# Mutational analysis of a minibinder against an M17 family peptidase N-terminal domain-containing protein

The target is an M17 family peptidase N-terminal domain-containing protein from Mycobacteriaceae.

Target sequence: MLVSTQPGYPAPTVTVTDSLPFETKGAADEAVLIVPVVSPGDESEPVVAATEPALPAEAVAEIESGLRALNAKGGSEQVNRLVVASLPVASVLTVGLGKARDSWPADLVRRAAGTAARSLNGTAEVVSTLAGLPGEPDEDVVAAAVEGLLL

Starting binder sequence: SERERFRVRLIVPHGSGEPVVLEIRIEEIEEEEEEEGEPPRFTWTVRLARESWRRARPRMTERQVERVVRIYLRVLRVVLRHAEREARRRR

Backbone model:
Amino acid sequence: MLVSTQPGYPAPTVTVTDSLPFETKGAADEAVLIVPVVSPGDESEPVVAATEPALPAEAVAEIESGLRALNAKGGSEQVNRLVVASLPVASVLTVGLGKARDSWPADLVRRAAGTAARSLNGTAEVVSTLAGLPGEPDEDVVAAAVEGLLL
Amino acid sequence: SERERFRVRLIVPHGSGEPVVLEIRIEEIEEEEEEEGEPPRFTWTVRLARESWRRARPRMTERQVERVVRIYLRVLRVVLRHAEREARRRR
């Protein structure tokens, strides 16, 4: 069994924390929520990508409306920051994934997370939905979402 | 004593419809005495949010529980590798 590679670092722990921020008001007042978006077709309007669990429909509609107002697309690695009144977070950061897919390769998720991370300058709290993108095996997608944020 | 520097919450898929949240926290360890040239030390914590787990667990099959455990362990390995890499850069 491998141990931490640096003396003085405590072992990771499992602890109990608060509920999901978009279900409980005040849980993530200062947080930025990362949300993936896609371009479903040629000049199609941007669409929030399907994740597990899905964002509330009101929030999805508000995000998509905001992107349209900015004339933003879901182009690969494009980033937009929005205030979304229907979610209890400080703001939403959308990350474009390009064309819609049924399943996402880990490399694409990693790059998207890295792009998002570089736009988080000064943010101390982040909630990410990127781990919920469909992909097989799902632990590789989750790992990629984390790896990209930590670059 | 510790000071929180960064917090990431991941919404983790598991198939039951109820969200499960993993939290990664980065905290700076404050030394009693600071020695010149010594880099700051950090604590990395990966944890499963108890309220989300408490709500989700009753609706999960054994397979779904195993899925979350695999994801947790994979995230932990990623975080540990990152912590090791950061330690090497600072030396």

All structures and binding outcomes described here are computational predictions, and none has been measured.

## Variant 1: R7N and L10K

R7N with L10K is predicted to impair binding severely relative to the starting design. In the binder's first strand, R7 makes backbone hydrogen bonds to target A124 and V126 and a salt bridge to E125, while L10 packs against target V146. Neither replacement keeps a stable contact, and the binder adopts a different pose. Placing a charged lysine against a hydrophobic surface may dislodge the strand, although the mutations are not tested separately. The starting design remains the incumbent.

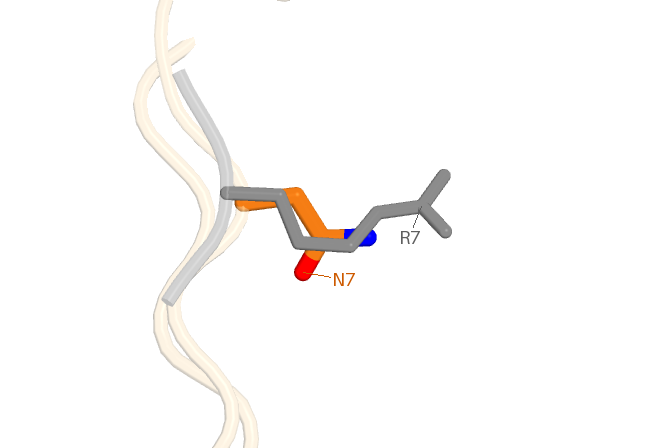
R7N, with the old binder overlaid on the new pose and no target residue near enough to appear; close-ups show old side chains in gray, new ones in orange and target residues in blue. The close-ups each come from a single predicted structure, whose polar contacts are dashed; a bond that most other predictions lack is treated as absent in the text.

## Variant 2: H14N, R50W and E84T

With H14N, R50W and E84T, predicted binding is essentially unchanged. Tryptophan at position 50, in the binder's first helix, rests on target V16 as arginine did. The loop residue N14 gives up a marginal contact with target E52, and position 84 in the second helix has no stable target contact in either form. Other links to E52 disappear while binder V12 gains packing against target V142, so losses and gains may cancel. The mutations are not kept.

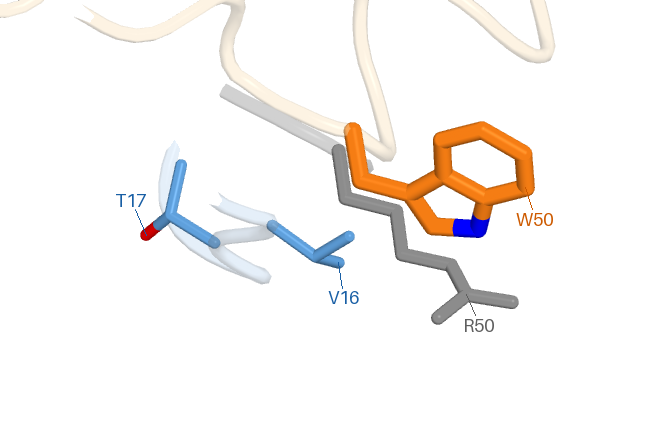
R50W beside target V16 and T17.

## Variant 3: V21T, T43S and R47T

The variant carrying V21T, T43S and R47T is expected to be a weaker binder. In the third strand, R47 packs against target T15, whereas the shorter threonine only grazes T15 and V16. T21 in the second strand brushes target F22, and position 43 stays out of contact. The pose shifts, removing the packing of binder I11 on target V127 and of binder R74 on target D140, which may explain the decline. The incumbent stands.

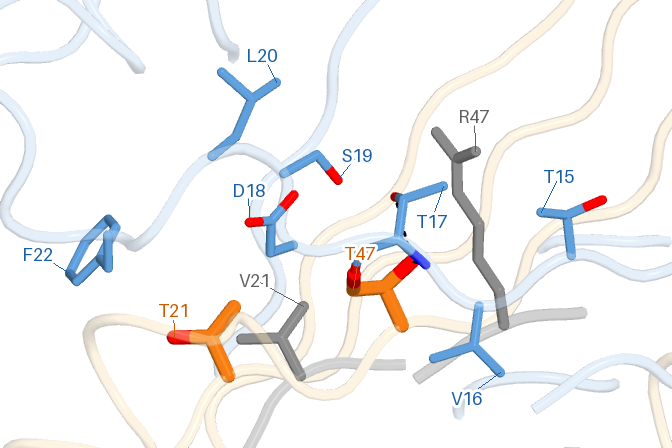
R47T and V21T with target residues T15 to L20 and F22.

## Variant 4: E27I, R47S and H82A

Together, E27I, R47S and H82A are predicted to improve binding. A82 in the second helix retains the histidine's packing against target L150, and a small nonpolar side chain plausibly suits that leucine. S47 keeps only slight contact with target T15, and position 27 in the second strand makes no stable contact before or after. The salt bridges from binder R7 to target E125 and binder R67 to target E52 are lost, so they appear dispensable. The contacts do not explain the gain. This variant becomes the incumbent.

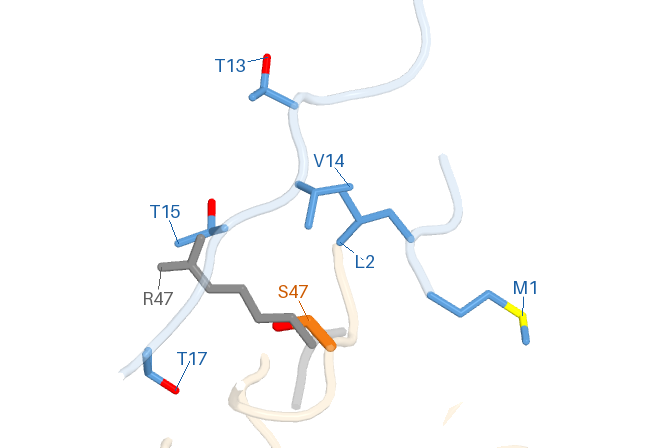
R47S near target T13, V14, T15 and T17.

## Variant 5: R25E, R50L and E51S

Combining R25E, R50L and E51S sharply reduces predicted binding. In the first helix, L50 loses the arginine's packing on target V16, and S51 loses faint contacts with target T17 to S19. E25 in the second strand packs against target F22, while binder I11 loses its contact with that ring. A carboxylate is probably a poor substitute for isoleucine there, though any of the mutations could be responsible. All are discarded.

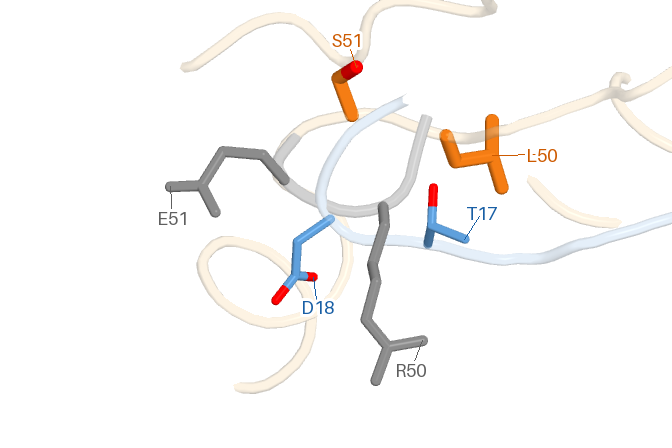
R50L and E51S near target T17 and D18, with the old binder overlaid on the new pose.

## Variant 6: F6V and R25Y

F6V and R25Y yield what is expected to be a much weaker binder. F6 in the first strand packs against target A124 and V126, but valine scarcely reaches A124, suggesting that it is too short for this hydrophobic site. Y25, like the arginine it replaces, only skims target T15. Binder R9 also loses a hydrogen bond to the backbone of target A27. The incumbent is retained.

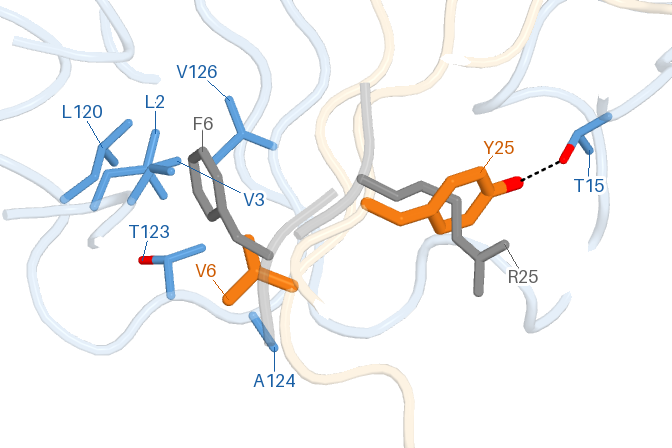
F6V and R25Y with target residues including T15, A124 and V126.

## Variant 7: F6L and L48I

The pair F6L and L48I improves predicted binding. L6 gives up the phenylalanine's contact with target V126 but still packs against A124. Leucine extends further than valine, so the site may need nonpolar reach rather than an aromatic ring. Position 48 in the third strand has no stable target contact, although β-branched isoleucine could favor the strand conformation. Neither mutation can be credited alone, and both pass into the new incumbent.

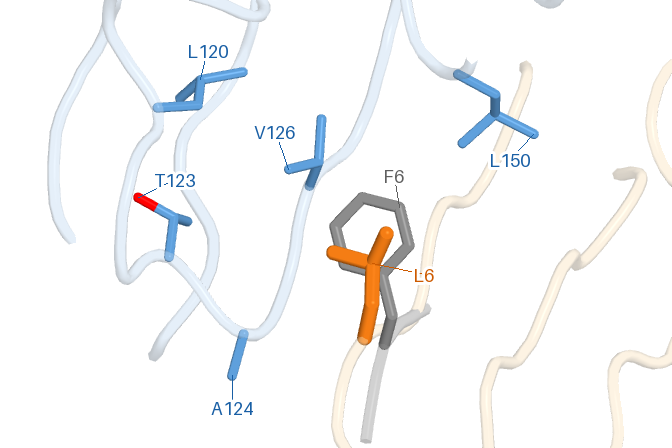
F6L among target L120, T123, A124, V126 and L150.

## Variant 8: I24G and R85W

Introducing I24G and R85W is predicted to impair binding greatly. I24 in the second strand packs against target V146 and L150, and R85 in the second helix packs against target L151 and hydrogen-bonds to its backbone. All of these contacts vanish. Glycine offers no side chain to cover the hydrophobic surface and may loosen the sheet, while tryptophan lacks arginine's flexible reach. The return of the salt bridge from binder R7 to target E125 does not compensate, and the variant is set aside.

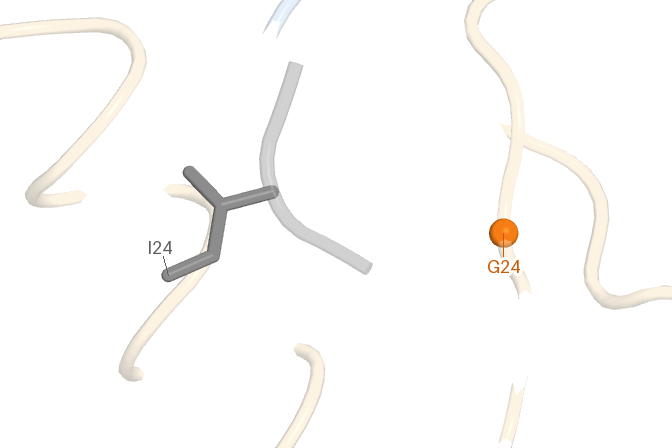
I24G, with the old binder overlaid on the new pose and no target residue within drawing distance.

## Variant 9: E18N, E51G and R81Y

For E18N, E51G and R81Y, predicted binding falls steeply. Y81 in the second helix preserves packing on target L151 but cannot form the arginine's salt bridge with target E147. N18 removes a loop charge that lay unfavorably close to target D18, and G51 makes only a glancing new contact with target T17. The lost salt bridge and a helix destabilized by glycine are both plausible causes. The incumbent is unchanged.

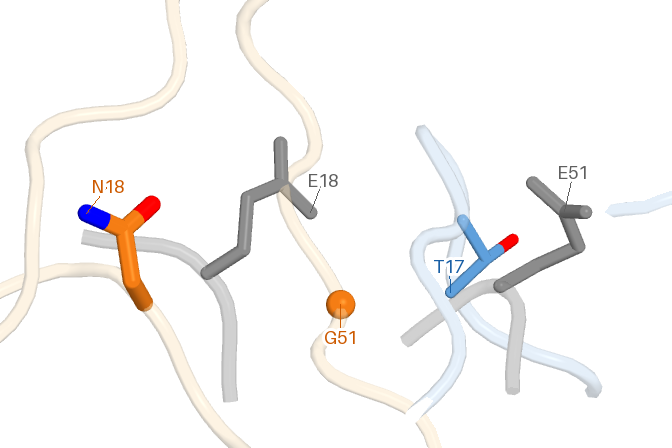
E51G and E18N with target T17, the old binder being overlaid on the new pose.

## Variant 10: R5V, R9Y and I48E

R5V, R9Y and I48E together are expected to make a far weaker binder. Y9 in the first strand keeps the backbone pairing with target V126 and S128 and packs against P21, E125 and V127. However, it loses the arginine's salt bridge to E125 and hydrogen bond to the A27 backbone, and packing may not replace these polar links. Position 5 still only grazes target A124. E48 brushes target L2 and puts a charge where a hydrophobic residue may support the fold. None is carried forward.

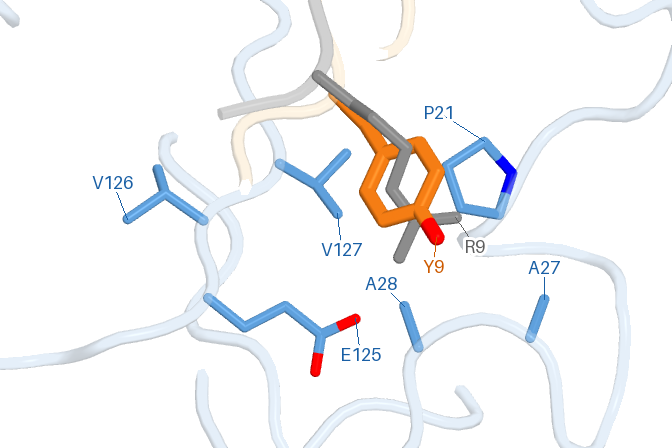
R9Y beside target P21, A27, A28, E125, V126 and V127.

## Variant 11: F42I and Y72F

F42I with Y72F leaves predicted binding about the same. Neither position 42 in the third strand nor position 72 in the second helix has a stable target contact before or after, and both stay hydrophobic, which may explain the tolerance. Binder W44 regains packing on target L150 without evident benefit. The incumbent keeps F42 and Y72.

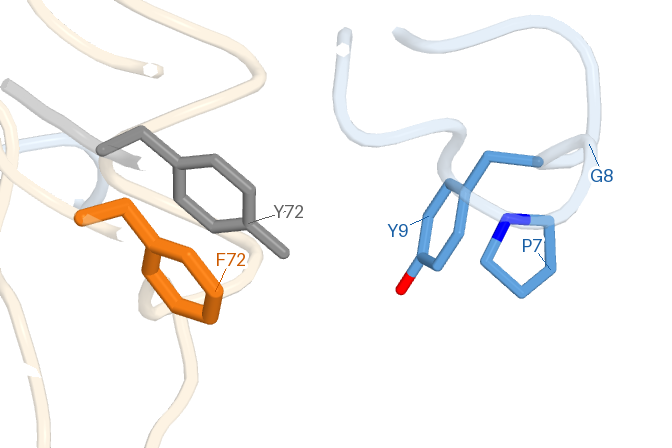
Y72F near target P7, G8 and Y9.

## Variant 12: V12I and V46L

The V12I and V46L variant is expected to be a stronger binder. The mutated strand residues themselves contribute little contact: I12 exchanges packing on target V142 for a light touch on A131, and L46 just reaches target T15. In the shifted pose, binder W44 pairs its backbone with target T13. Binder R67 trades a salt bridge with target D138 for packing on E136 and a hydrogen bond to the P137 backbone. The larger side chains may therefore act indirectly, by adjusting how the sheet sits. This variant replaces the incumbent.

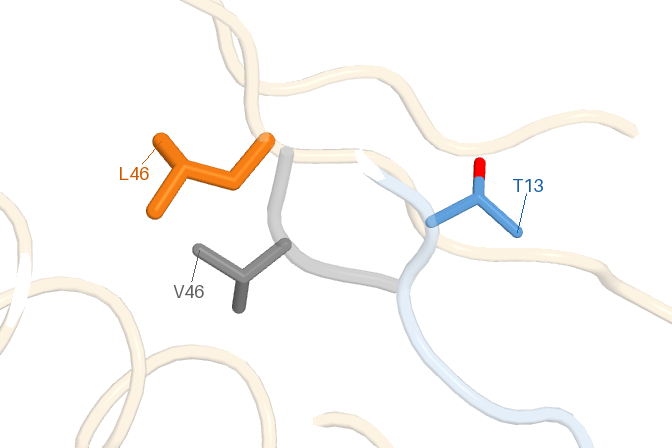
V46L next to target T13.

## Variant 13: F42D and E84N

With F42D and E84N, predicted binding is reduced. Neither position contacts the target stably in either form, yet binder R67 loses its links to target E136 and P137, and binder R70 stops packing on target E139. Aspartate and asparagine are poor formers of strands and helices, respectively, so an effect through the binder's fold is possible. The mutations are dropped.

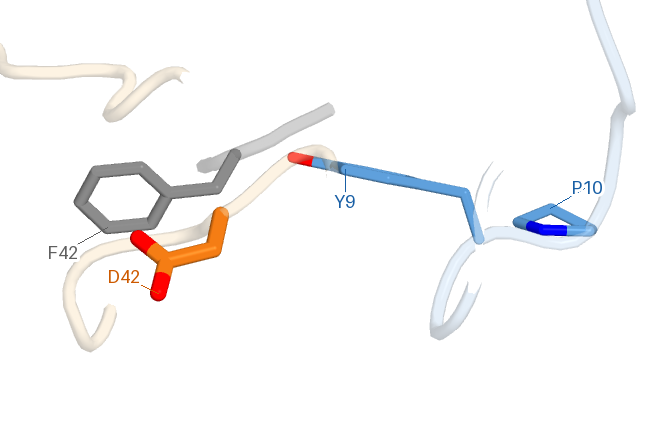
F42D near target Y9 and P10.

## Variant 14: F42Y and R55F

F42Y and R55F are predicted to impair binding markedly. Position 42 and the first-helix position 55 lack stable target contacts both before and after, so local contacts do not explain the size of the loss. The pose shifts and again costs binder R67 and R70 their packing on target E136 and E139, although binder L10 gains contacts with target S128 and A145. The incumbent is kept.

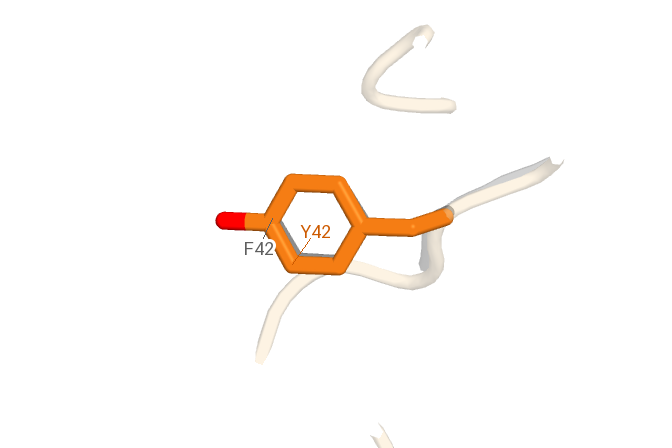
F42Y, with the old binder overlaid on the new pose and no target residue close enough to show.

## Variant 15: I48Q and Y72H

Substituting I48Q and Y72H greatly reduces predicted binding. H72 newly packs against target V14 and hydrogen-bonds to its backbone, while Q48, like isoleucine, has no stable contact. Meanwhile, binder W44 loses its backbone pairing with target T13, and binder V78 leaves target A143. As with I48E, a polar residue at position 48 accompanies a large loss, hinting at a structural role, though neither mutation is tested alone. The incumbent stands.

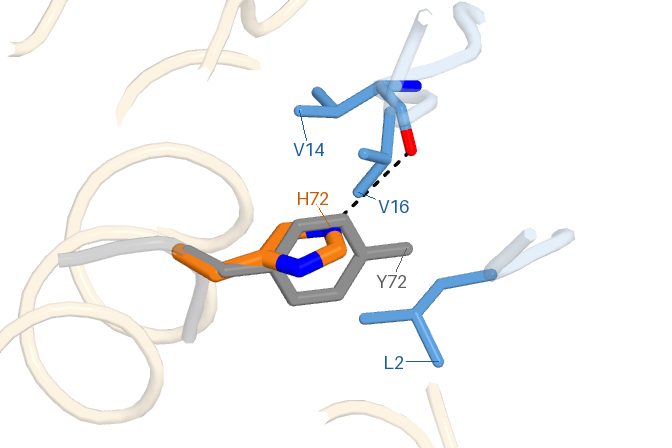
Y72H with target L2, V14 and V16.

## Final design and target preferences

The best design is variant 12, which carries F6L, V12I, E27I, V46L, R47S, L48I and H82A. Its predicted binding is far better than that of the starting design, and its interface is modelled with confidence.

Final binder sequence: SERERLRVRLIIPHGSGEPVVLEIRIIEIEEEEEEEGEPPRFTWTLSIARESWRRARPRMTERQVERVVRIYLRVLRVVLRAAEREARRRR

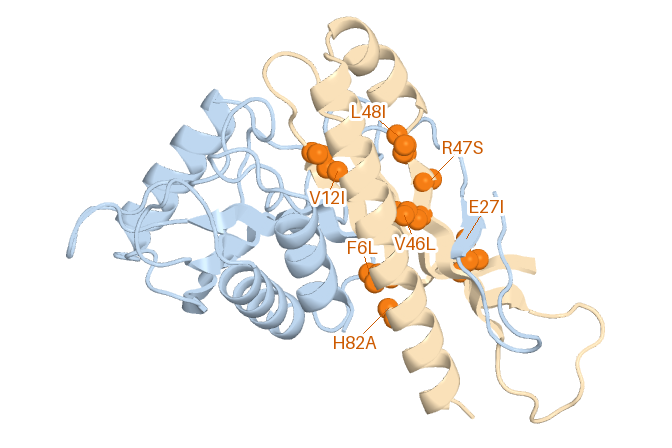
The final complex, with the target in pale blue, the binder in pale orange and side chains that differ from the start as orange spheres.

The predictions favor a binder that pairs its strands with the target's backbone, through R7, R9 and I11 along target A124 to S128 and through W44 at target T13. They also favor nonpolar side chains against the target's hydrophobic surfaces. Binder L6 meets A124, binder I11 meets A54 and V127, and binder L10, I24, W44, I71, V75 and V78 cover the helical face formed by target V142, A143, V146 and L150. A small alanine suffices at binder position 82, beside target L151.

Arginines suit the acidic and backbone groups around these surfaces. Binder R9, R50, R70 and R74 form salt bridges with target E125, D18, E139 and D140, respectively, while binder R67 and R85 hydrogen-bond to the backbone of target P137 and L151.

Because every variant combines mutations, individual liabilities are inferred. The predictions disfavor valine at binder position 6, lysine at 10, glycine at 24 or 51, aspartate at 42, polar residues at 48, and aromatic replacements for R9, R81 or R85. New contacts alone do not ensure better predicted binding, particularly when they come at the cost of strand pairing or hydrophobic packing.